Shaping a minibinder for an adenine methyltransferase

Start with a phenylalanine. It sits in a loop of our target, an adenine methyltransferase, and our 74-residue helical binder gathers hydrophobic side chains around its ring. Every structure we discuss, and every rise or fall in binding, is a computed prediction that no experiment has checked.

Here is the target: MPFPKKKYQIIYADPAWTFRTYSSKGQKRSAIRHYNTLSINDICNLPISDISDDNCTLFLWAIDTMLPEAFRVIEEWGFTYKTVGFTWVKQNINSDGYFTGMGYWTRCNPEQCLLATKGKPKRISKSVKQLVISKRQEHSKKPDIIRDNIVELCGDKTRIELFARQRVDGWDSWGDEI

And here is the starting binder: MSEEVKERIREIYRQYESGELDENELVEEIARAARAGGYIVQELTDDQAAGIMHHVASEFTEPKQLVDYLLSLQ

In silico complex, binder last:
């Protein structure tokens, strides 16, 4: 899928970090399509410079066990890491309390959306909170409110979601699912 | 997921049930099997492959749920 021929001031991405299932005819169709075959090198080599404005803010979902790789992706895309923009704390779907996953060494819950910049983009609101608490959803879907929080933080600027699973008003979309 | 990889996953889970493997080791061995079967890219180190499988595992509260999920794939 080619990138749009357009420059964006906001890039929001949730890469699927290199686990895949075999896909063949007659298999359970929807579940298979949620796994991605891109390597870390493939992600790094995406031509982000073709679609990033000179002043651009990147929001990148990372997984805790691949943080070094996420920082490499940010650097290879031409951005400078600034902070964790959002921390998503997962609430249980069907019971009270917070989700406790298997994880690695420690039982896990939160997911981190890293914030990086290129050039000198400006913050519009100083009141957007890092902490996001909401119920977990299927297939590691991230909370939809994050898009609204990004727009509040950065303003109504040209914006694209990479690895998108749905089309959302106000965002261009790139990904295998849509 | 190929039946060969699924059979390896079943054996790994039996080793976990027997106490031969702890929970971290269970996931690490599953990651090796998945990489050997082509479901995790070969260029990754064993530690990186384990990291990916621990991320898959993060959706589940117990090892049996992870194993059941993986065995249900194709």
């Amino acid at each position: 899928m080619p990138f749009p021929k357009k420059k964006y001031q906001i890039i929001y991405a949730d890469p699927a970090w290199t686990f895949r299932t075999y896909s063949s005819k007659g298999q359970k169709r929807s579940a298979i399509r949620h796994y991605n075959t891109l390597s870390i090198n493939d992600i790094c080599n995406l031509p982000i410079s073709d679609i990033s404005d000179d002043n651009c803010t990147l929001f990148l979902w990372a997984i805790d066990t691949m943080l070094p790789e996420a920082f490499r992706v940010i650097e290879e895309w031409g951005f400078t890491y600034k902070t964790v923009g959002f921390t998503w704390v997962k609430q249980n779907i069907n019971s009270d309390g917070y989700f406790t996953g298997m994880g690695y060494w420690t039982r896990c819950n939160p997911e981190q959306c890293l914030l990086a910049t290129k050039g000198k983009p400006k913050r519009i609101s100083k009141s957007v909170k890092q902490l996001v608490i909401s119920k977990r959803q299927e297939h590691s879907k991230k909370p939809d409110i994050i898009r609204d929080n990004i727009v509040e933080l950065c303003g109504d600027k040209t914006r694209i979601e990479l690895f998108a699973r749905q089309r959302v008003d106000g965002w261009d979309s790139w990904g295998d699912e849509i | 997921m190929s039946e060969e990889v699924k059979e390896r996953i079943r054996e790994i889970y039996r080793q976990y049930e027997s106490g031969e493997l702890d929970e971290n080791e269970l996931v690490e061995e599953i990651a090796r099997a998945a990489r050997a079967g082509g479901y995790i890219v070969q260029e990754l180190t064993d530690d990186q492959a384990a990291g990916i499988m621990h991320h898959v595992a993060s959706e589940f509260t117990e090892p049996k749920q992870l194993v059941d999920y993986l065995l249900s794939l194709q």

That phenylalanine is the target's F19. Nearby, the binder's third helix runs past the target's T65, E69 and a loop carrying M102, G103 and Y104. Changes are always in the binder, and the partners they touch belong to the target. We compare each mutant with the reference, the best design so far.

1. We begin with E23V, Y69W and L70N. E23, in helix 2, lies against M102 and forms a salt bridge with R107. In helix 4, Y69 has no steady partner and L70 rests on F19. This mutant is predicted to lose much of its affinity. No reliable binding arrangement emerges. Putting polar asparagine beside F19 may hurt, but we cannot separate the changes.

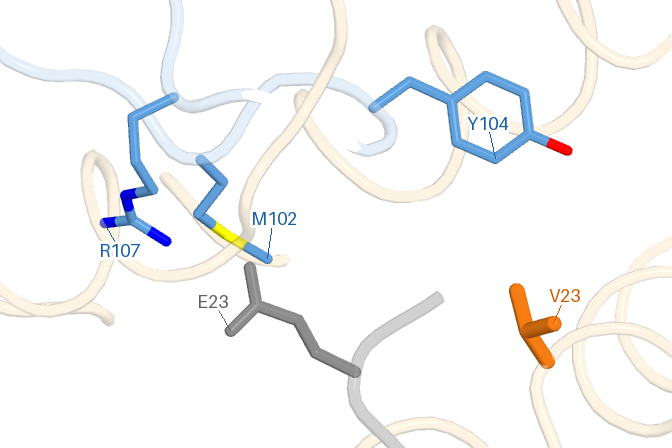
E23V overlaid on the earlier pose near target M102, Y104 and R107, with the old side chain gray, the new one orange and target residues blue. These views use one predicted model apiece and draw its polar contacts as dashes; the description keeps to bonds found in a majority of the models.

2. Next come M53Q, H54T and E62I. In helix 3, M53 touches F19, while H54 lies on Y104 and hydrogen-bonds to the G103 backbone. Loop residue E62 only grazes M102. Against the reference, this mutant likely loses heavily on binding. The model cannot place it with confidence; thinner hydrophobic cover for F19 and Y104 is one possible cause.

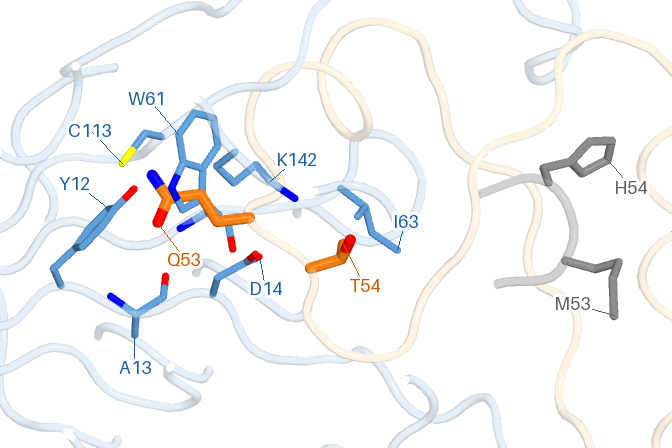
M53Q and H54T overlaid on the earlier pose, with target residues including W61, I63 and C113.

3. E23K reverses the charge of the residue that touches M102 and pairs with R107. According to the prediction, the binder holds the target no better or worse. Lysine still lies against M102 and hydrogen-bonds to its backbone, perhaps offsetting the like charge of R107. The salt bridge seems dispensable.

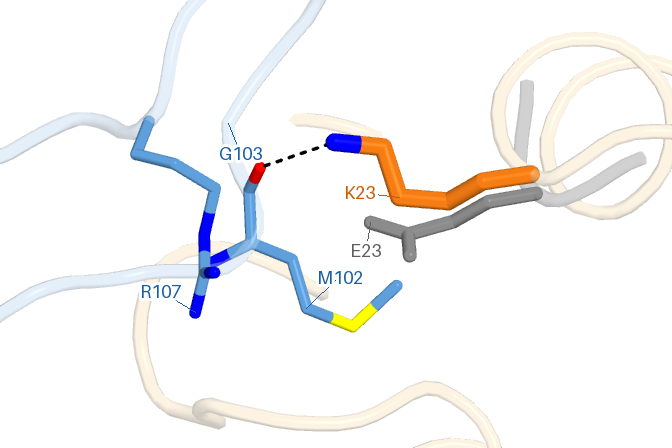
E23K with target M102, G103 and R107.

4. D47R changes a helix 3 aspartate that has no steady partner. Here the change raises predicted binding. Arginine forms a salt bridge with E69 and a hydrogen bond to the T65 backbone, so its length and positive charge probably suit this acidic spot. We carry D47R forward in the new reference.

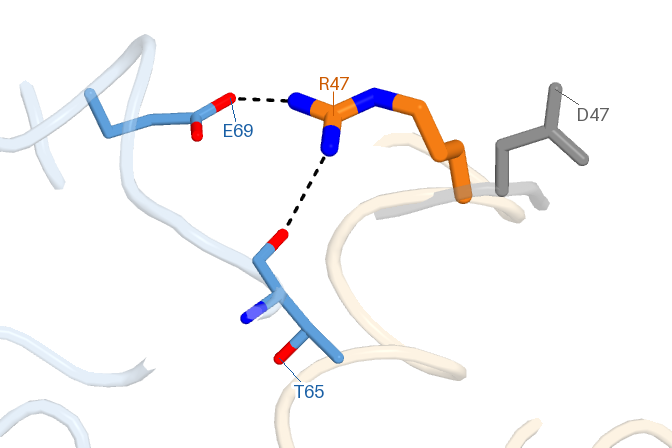
D47R with target T65 and E69.

5. Now take I52K, S58L and T61F. In helix 3, I52 nestles against W17, T18 and F19, and S58 skims the M102 loop and C108. T61, just beyond, touches F99. With these in place, the modelled engagement is far worse. L58 meets C108, and F61 meets F99 and T100. K52 hydrogen-bonds to the A16 and W17 backbone but leaves T18 and F19, and the binder's L73 also loses F19. A charge in this hydrophobic patch is a plausible culprit.

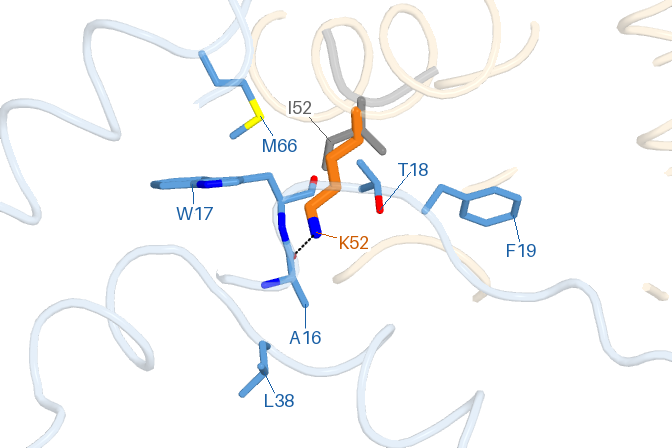
I52K with target A16, W17, T18 and F19.

6. E23N, I40L and L73M alter the partner of M102 and R107, plus two loop residues resting on F19. The mutant is expected to keep the reference's affinity. N23 has no steady contact, while L40 and M73 stay on F19, which apparently accepts different hydrophobic shapes at these positions.

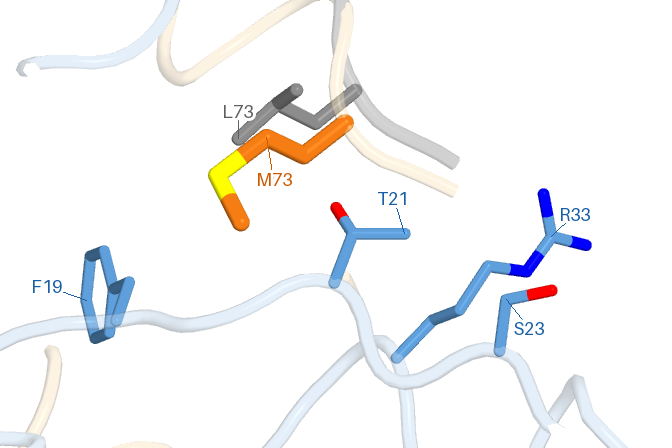
L73M with target F19 and T21.

7. Consider E23L, S58N and E59I. E23 meets M102 and R107, and S58 skims the M102 loop. E59, in helix 3, forms a salt bridge with R136 and a hydrogen bond with S140. Against the reference, this mutant likely loses on binding. L23 hardly reaches M102, N58 finds the G103 backbone and C108, and I59 keeps only a backbone bond to R136. Since position 23 has been forgiving, I suspect the missing carboxylate at 59.

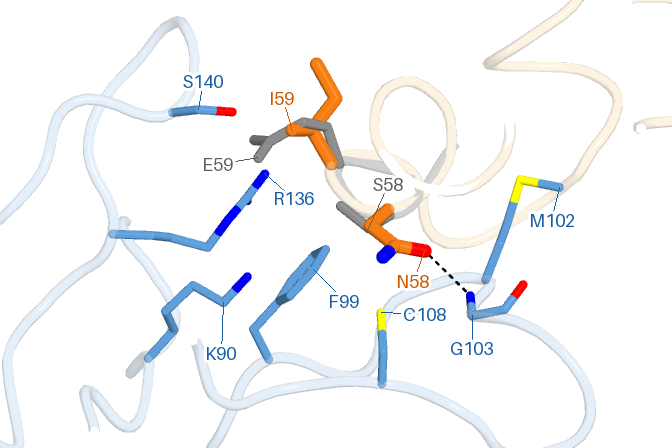
E59I and S58N with target G103, C108, R136 and S140.

8. H54E, A57S and E59D all fall in helix 3, where H54 meets G103 and Y104, A57 touches M102, and E59 meets R136 and S140. The prediction makes this binder far worse at holding the target. E54 lies against T65, G103 and Y104 without the old hydrogen bond, and S57 stays on M102. D59 keeps S140 but loses the salt bridge, perhaps because it is too short. A charge against Y104 may add to the cost.

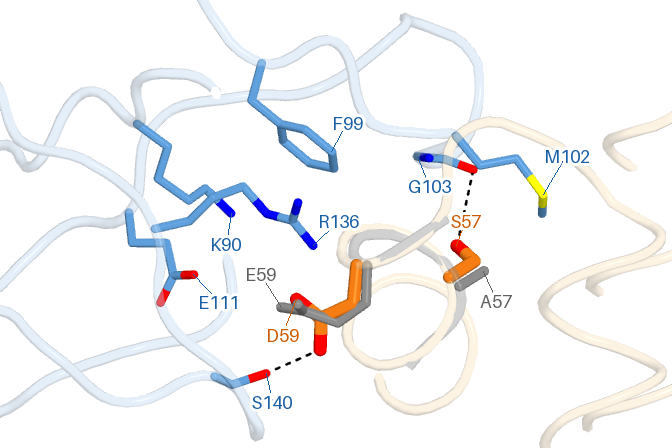
E59D and A57S with target M102, R136 and S140.

9. I40L, now alone, reshapes a loop side chain lying on F19. Here predicted binding holds steady. Leucine also touches the ring, presumably supplying similar hydrophobic surface.

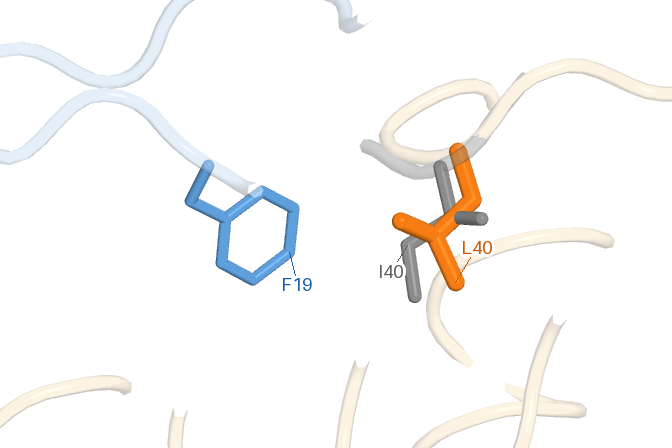
I40L with target F19.

10. A57F enlarges the small helix 3 residue facing M102. With it in place, the target is expected to be engaged less well. Phenylalanine still touches M102, but the binder shifts. Despite new contacts with W105 and Y35, it loses links to R107, R20 and G103. There is probably too little room for a ring.

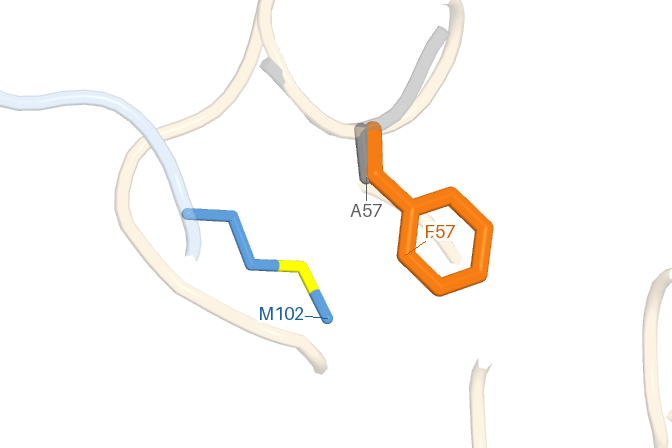
A57F with target M102.

11. We turn to N24D, I52Y and L73Q. N24, in helix 2, touches Y104; I52 touches W17, T18 and F19; L73 touches F19. This mutant is predicted to lose affinity. D24 stays on Y104, but Y52 loses W17 and Q73 has no steady partner. The binder's V56 leaves F19 and its E28 stops hydrogen-bonding to Y104. Looser packing around F19 could explain the decline.

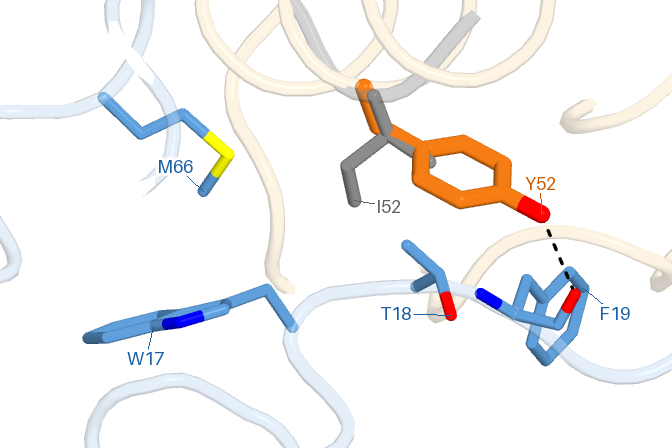
I52Y with target W17, T18, F19 and M66.

12. I40M puts a flexible side chain where isoleucine meets F19. Against the reference, it likely ties on binding. Methionine keeps that contact, again suggesting that exact shape matters little here.

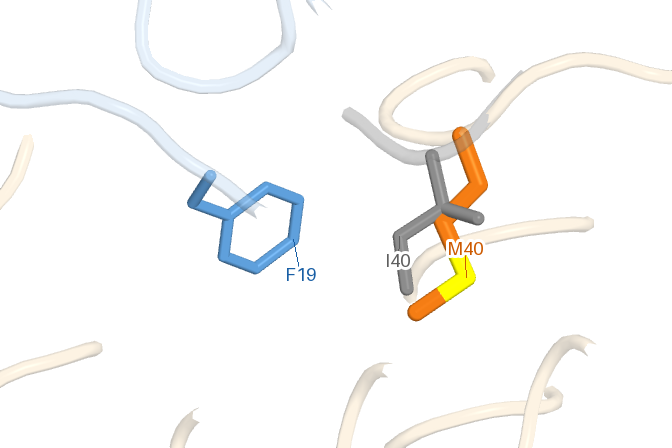
I40M with target F19.

13. Next are E23Y, F60M and L73N. E23 meets M102 and R107, loop residue F60 pairs its backbone with that of M102, and L73 touches F19. According to the prediction, the binder becomes worse at holding the target. Y23 and M60 both lie against M102; Y23 adds a hydrogen bond to G103, and the backbone pairing survives. N73, like glutamine before it, leaves F19, which may be the cost, though neither was tried alone.

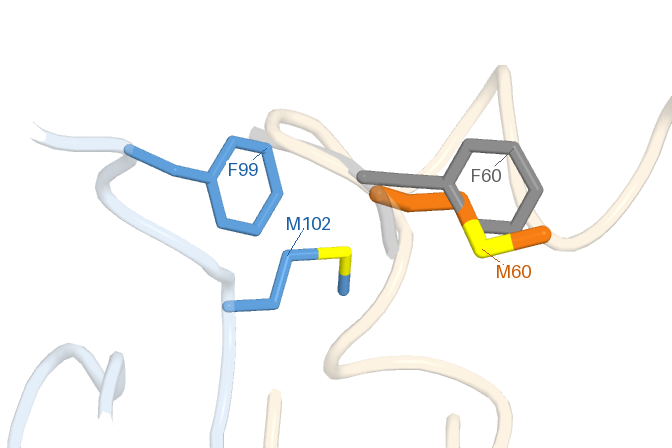
F60M with target F99 and M102.

14. H55M replaces a helix 3 histidine resting on I63. Here the change lowers computed binding. Methionine keeps I63 and adds T18, so the contacts offer no explanation.

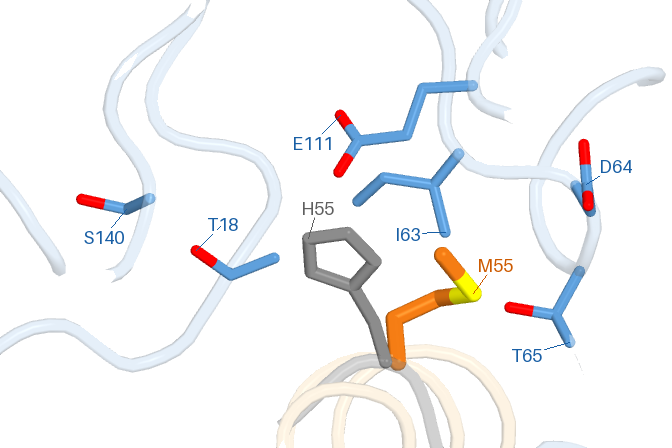
H55M with target T18 and I63.

15. Q48N shortens a helix 3 glutamine that lies against M66 and E69 and hydrogen-bonds to the latter. With asparagine in place, modelled engagement is worse. The hydrogen bond remains but the packing goes, so glutamine's extra carbon probably matters.

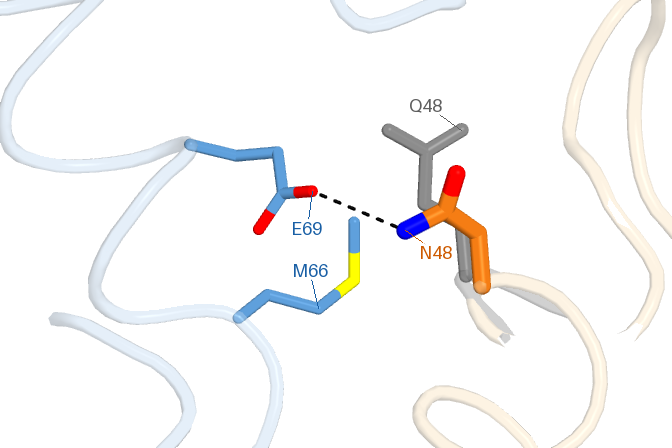
Q48N with target M66 and E69.

16. E23I makes the partner of M102 and R107 hydrophobic. The mutant is expected to keep the reference's affinity. Isoleucine stays on M102, and extra packing of helix 2 against Y104 and W105 may compensate for the lost salt bridge.

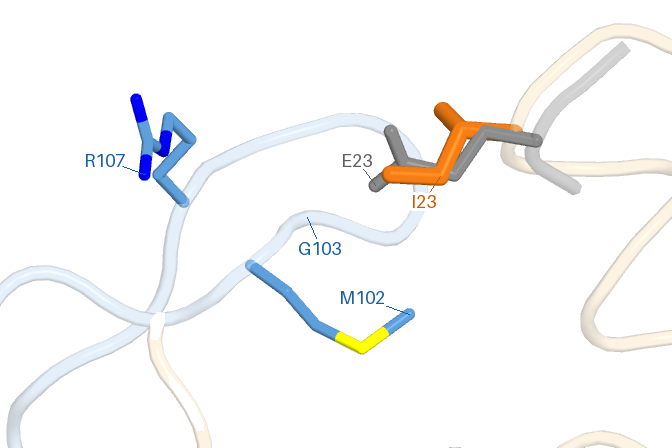
E23I with target M102, G103 and R107.

17. Now we combine L44D, H54F and Y69W. Loop residue L44 just brushes the target's I40, H54 meets G103 and Y104, and Y69 has no steady partner. Against the reference, this mutant likely wins on binding. D44 makes no steady contact, F54 lies on G103 and Y104, and W69 reaches F19 and T21. The binder's N24 now hydrogen-bonds to G103. Added aromatic packing is a reasonable explanation, but no single change can take the credit, and Y69W also appeared in mutant 1. All three join the reference.

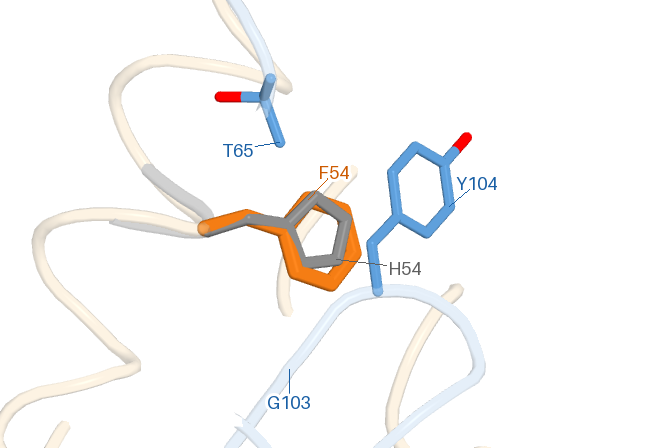
H54F with target T65, G103 and Y104.

18. V41P stiffens a binder loop where valine touches T37, L38 and S39. According to the prediction, the binder holds the target about as well. Proline keeps T37 and S39, suggesting that the L38 contact contributes little. The reference keeps its valine.

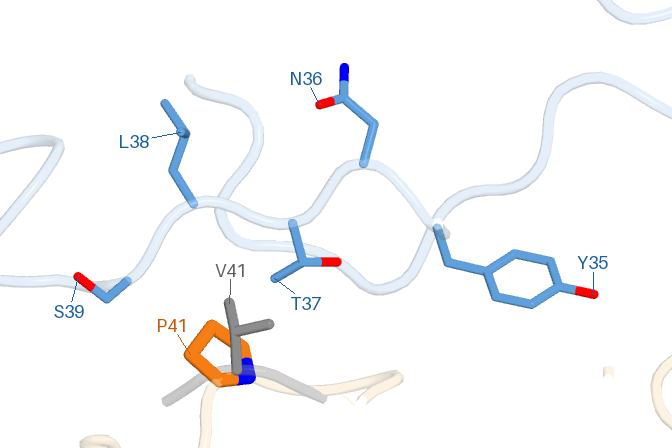
V41P with target T37, L38 and S39.

Our best design is therefore mutant 17, carrying L44D, D47R, H54F and Y69W, and it is predicted to bind far better than the start.

Its sequence is: MSEEVKERIREIYRQYESGELDENELVEEIARAARAGGYIVQEDTDRQAAGIMFHVASEFTEPKQLVDWLLSLQ

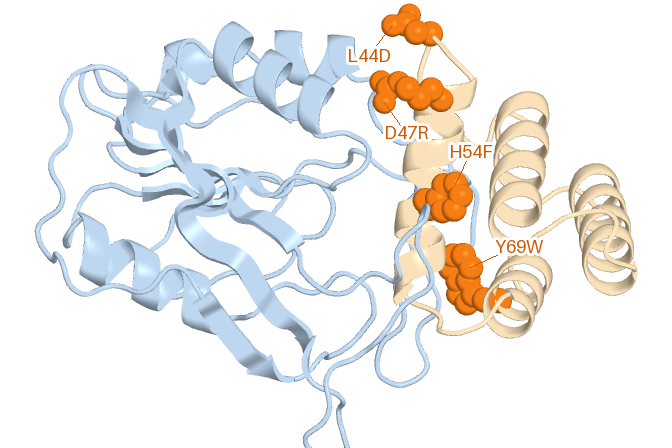
The final complex, with the target pale blue, the binder pale orange and the changed side chains as orange spheres.

So what does this target want? The predictions favor hydrophobic cover for F19, supplied by the binder's I52, M53, V56, W69, L70 and L73. Near the target's E69, they favor arginine at 47 and the full length of glutamine at 48. Along the M102 loop, they favor a small residue at 57 and, less certainly, an aromatic ring at 54. Histidine is preferred to methionine at 55, and glutamate at 59 appears worth keeping for its reach to R136. Positions 23, 40 and 41 leave some freedom. The predictions argue against bulk at 57 and, judging from combined changes, against polar or charged side chains around F19 and a shortened or uncharged residue at 59.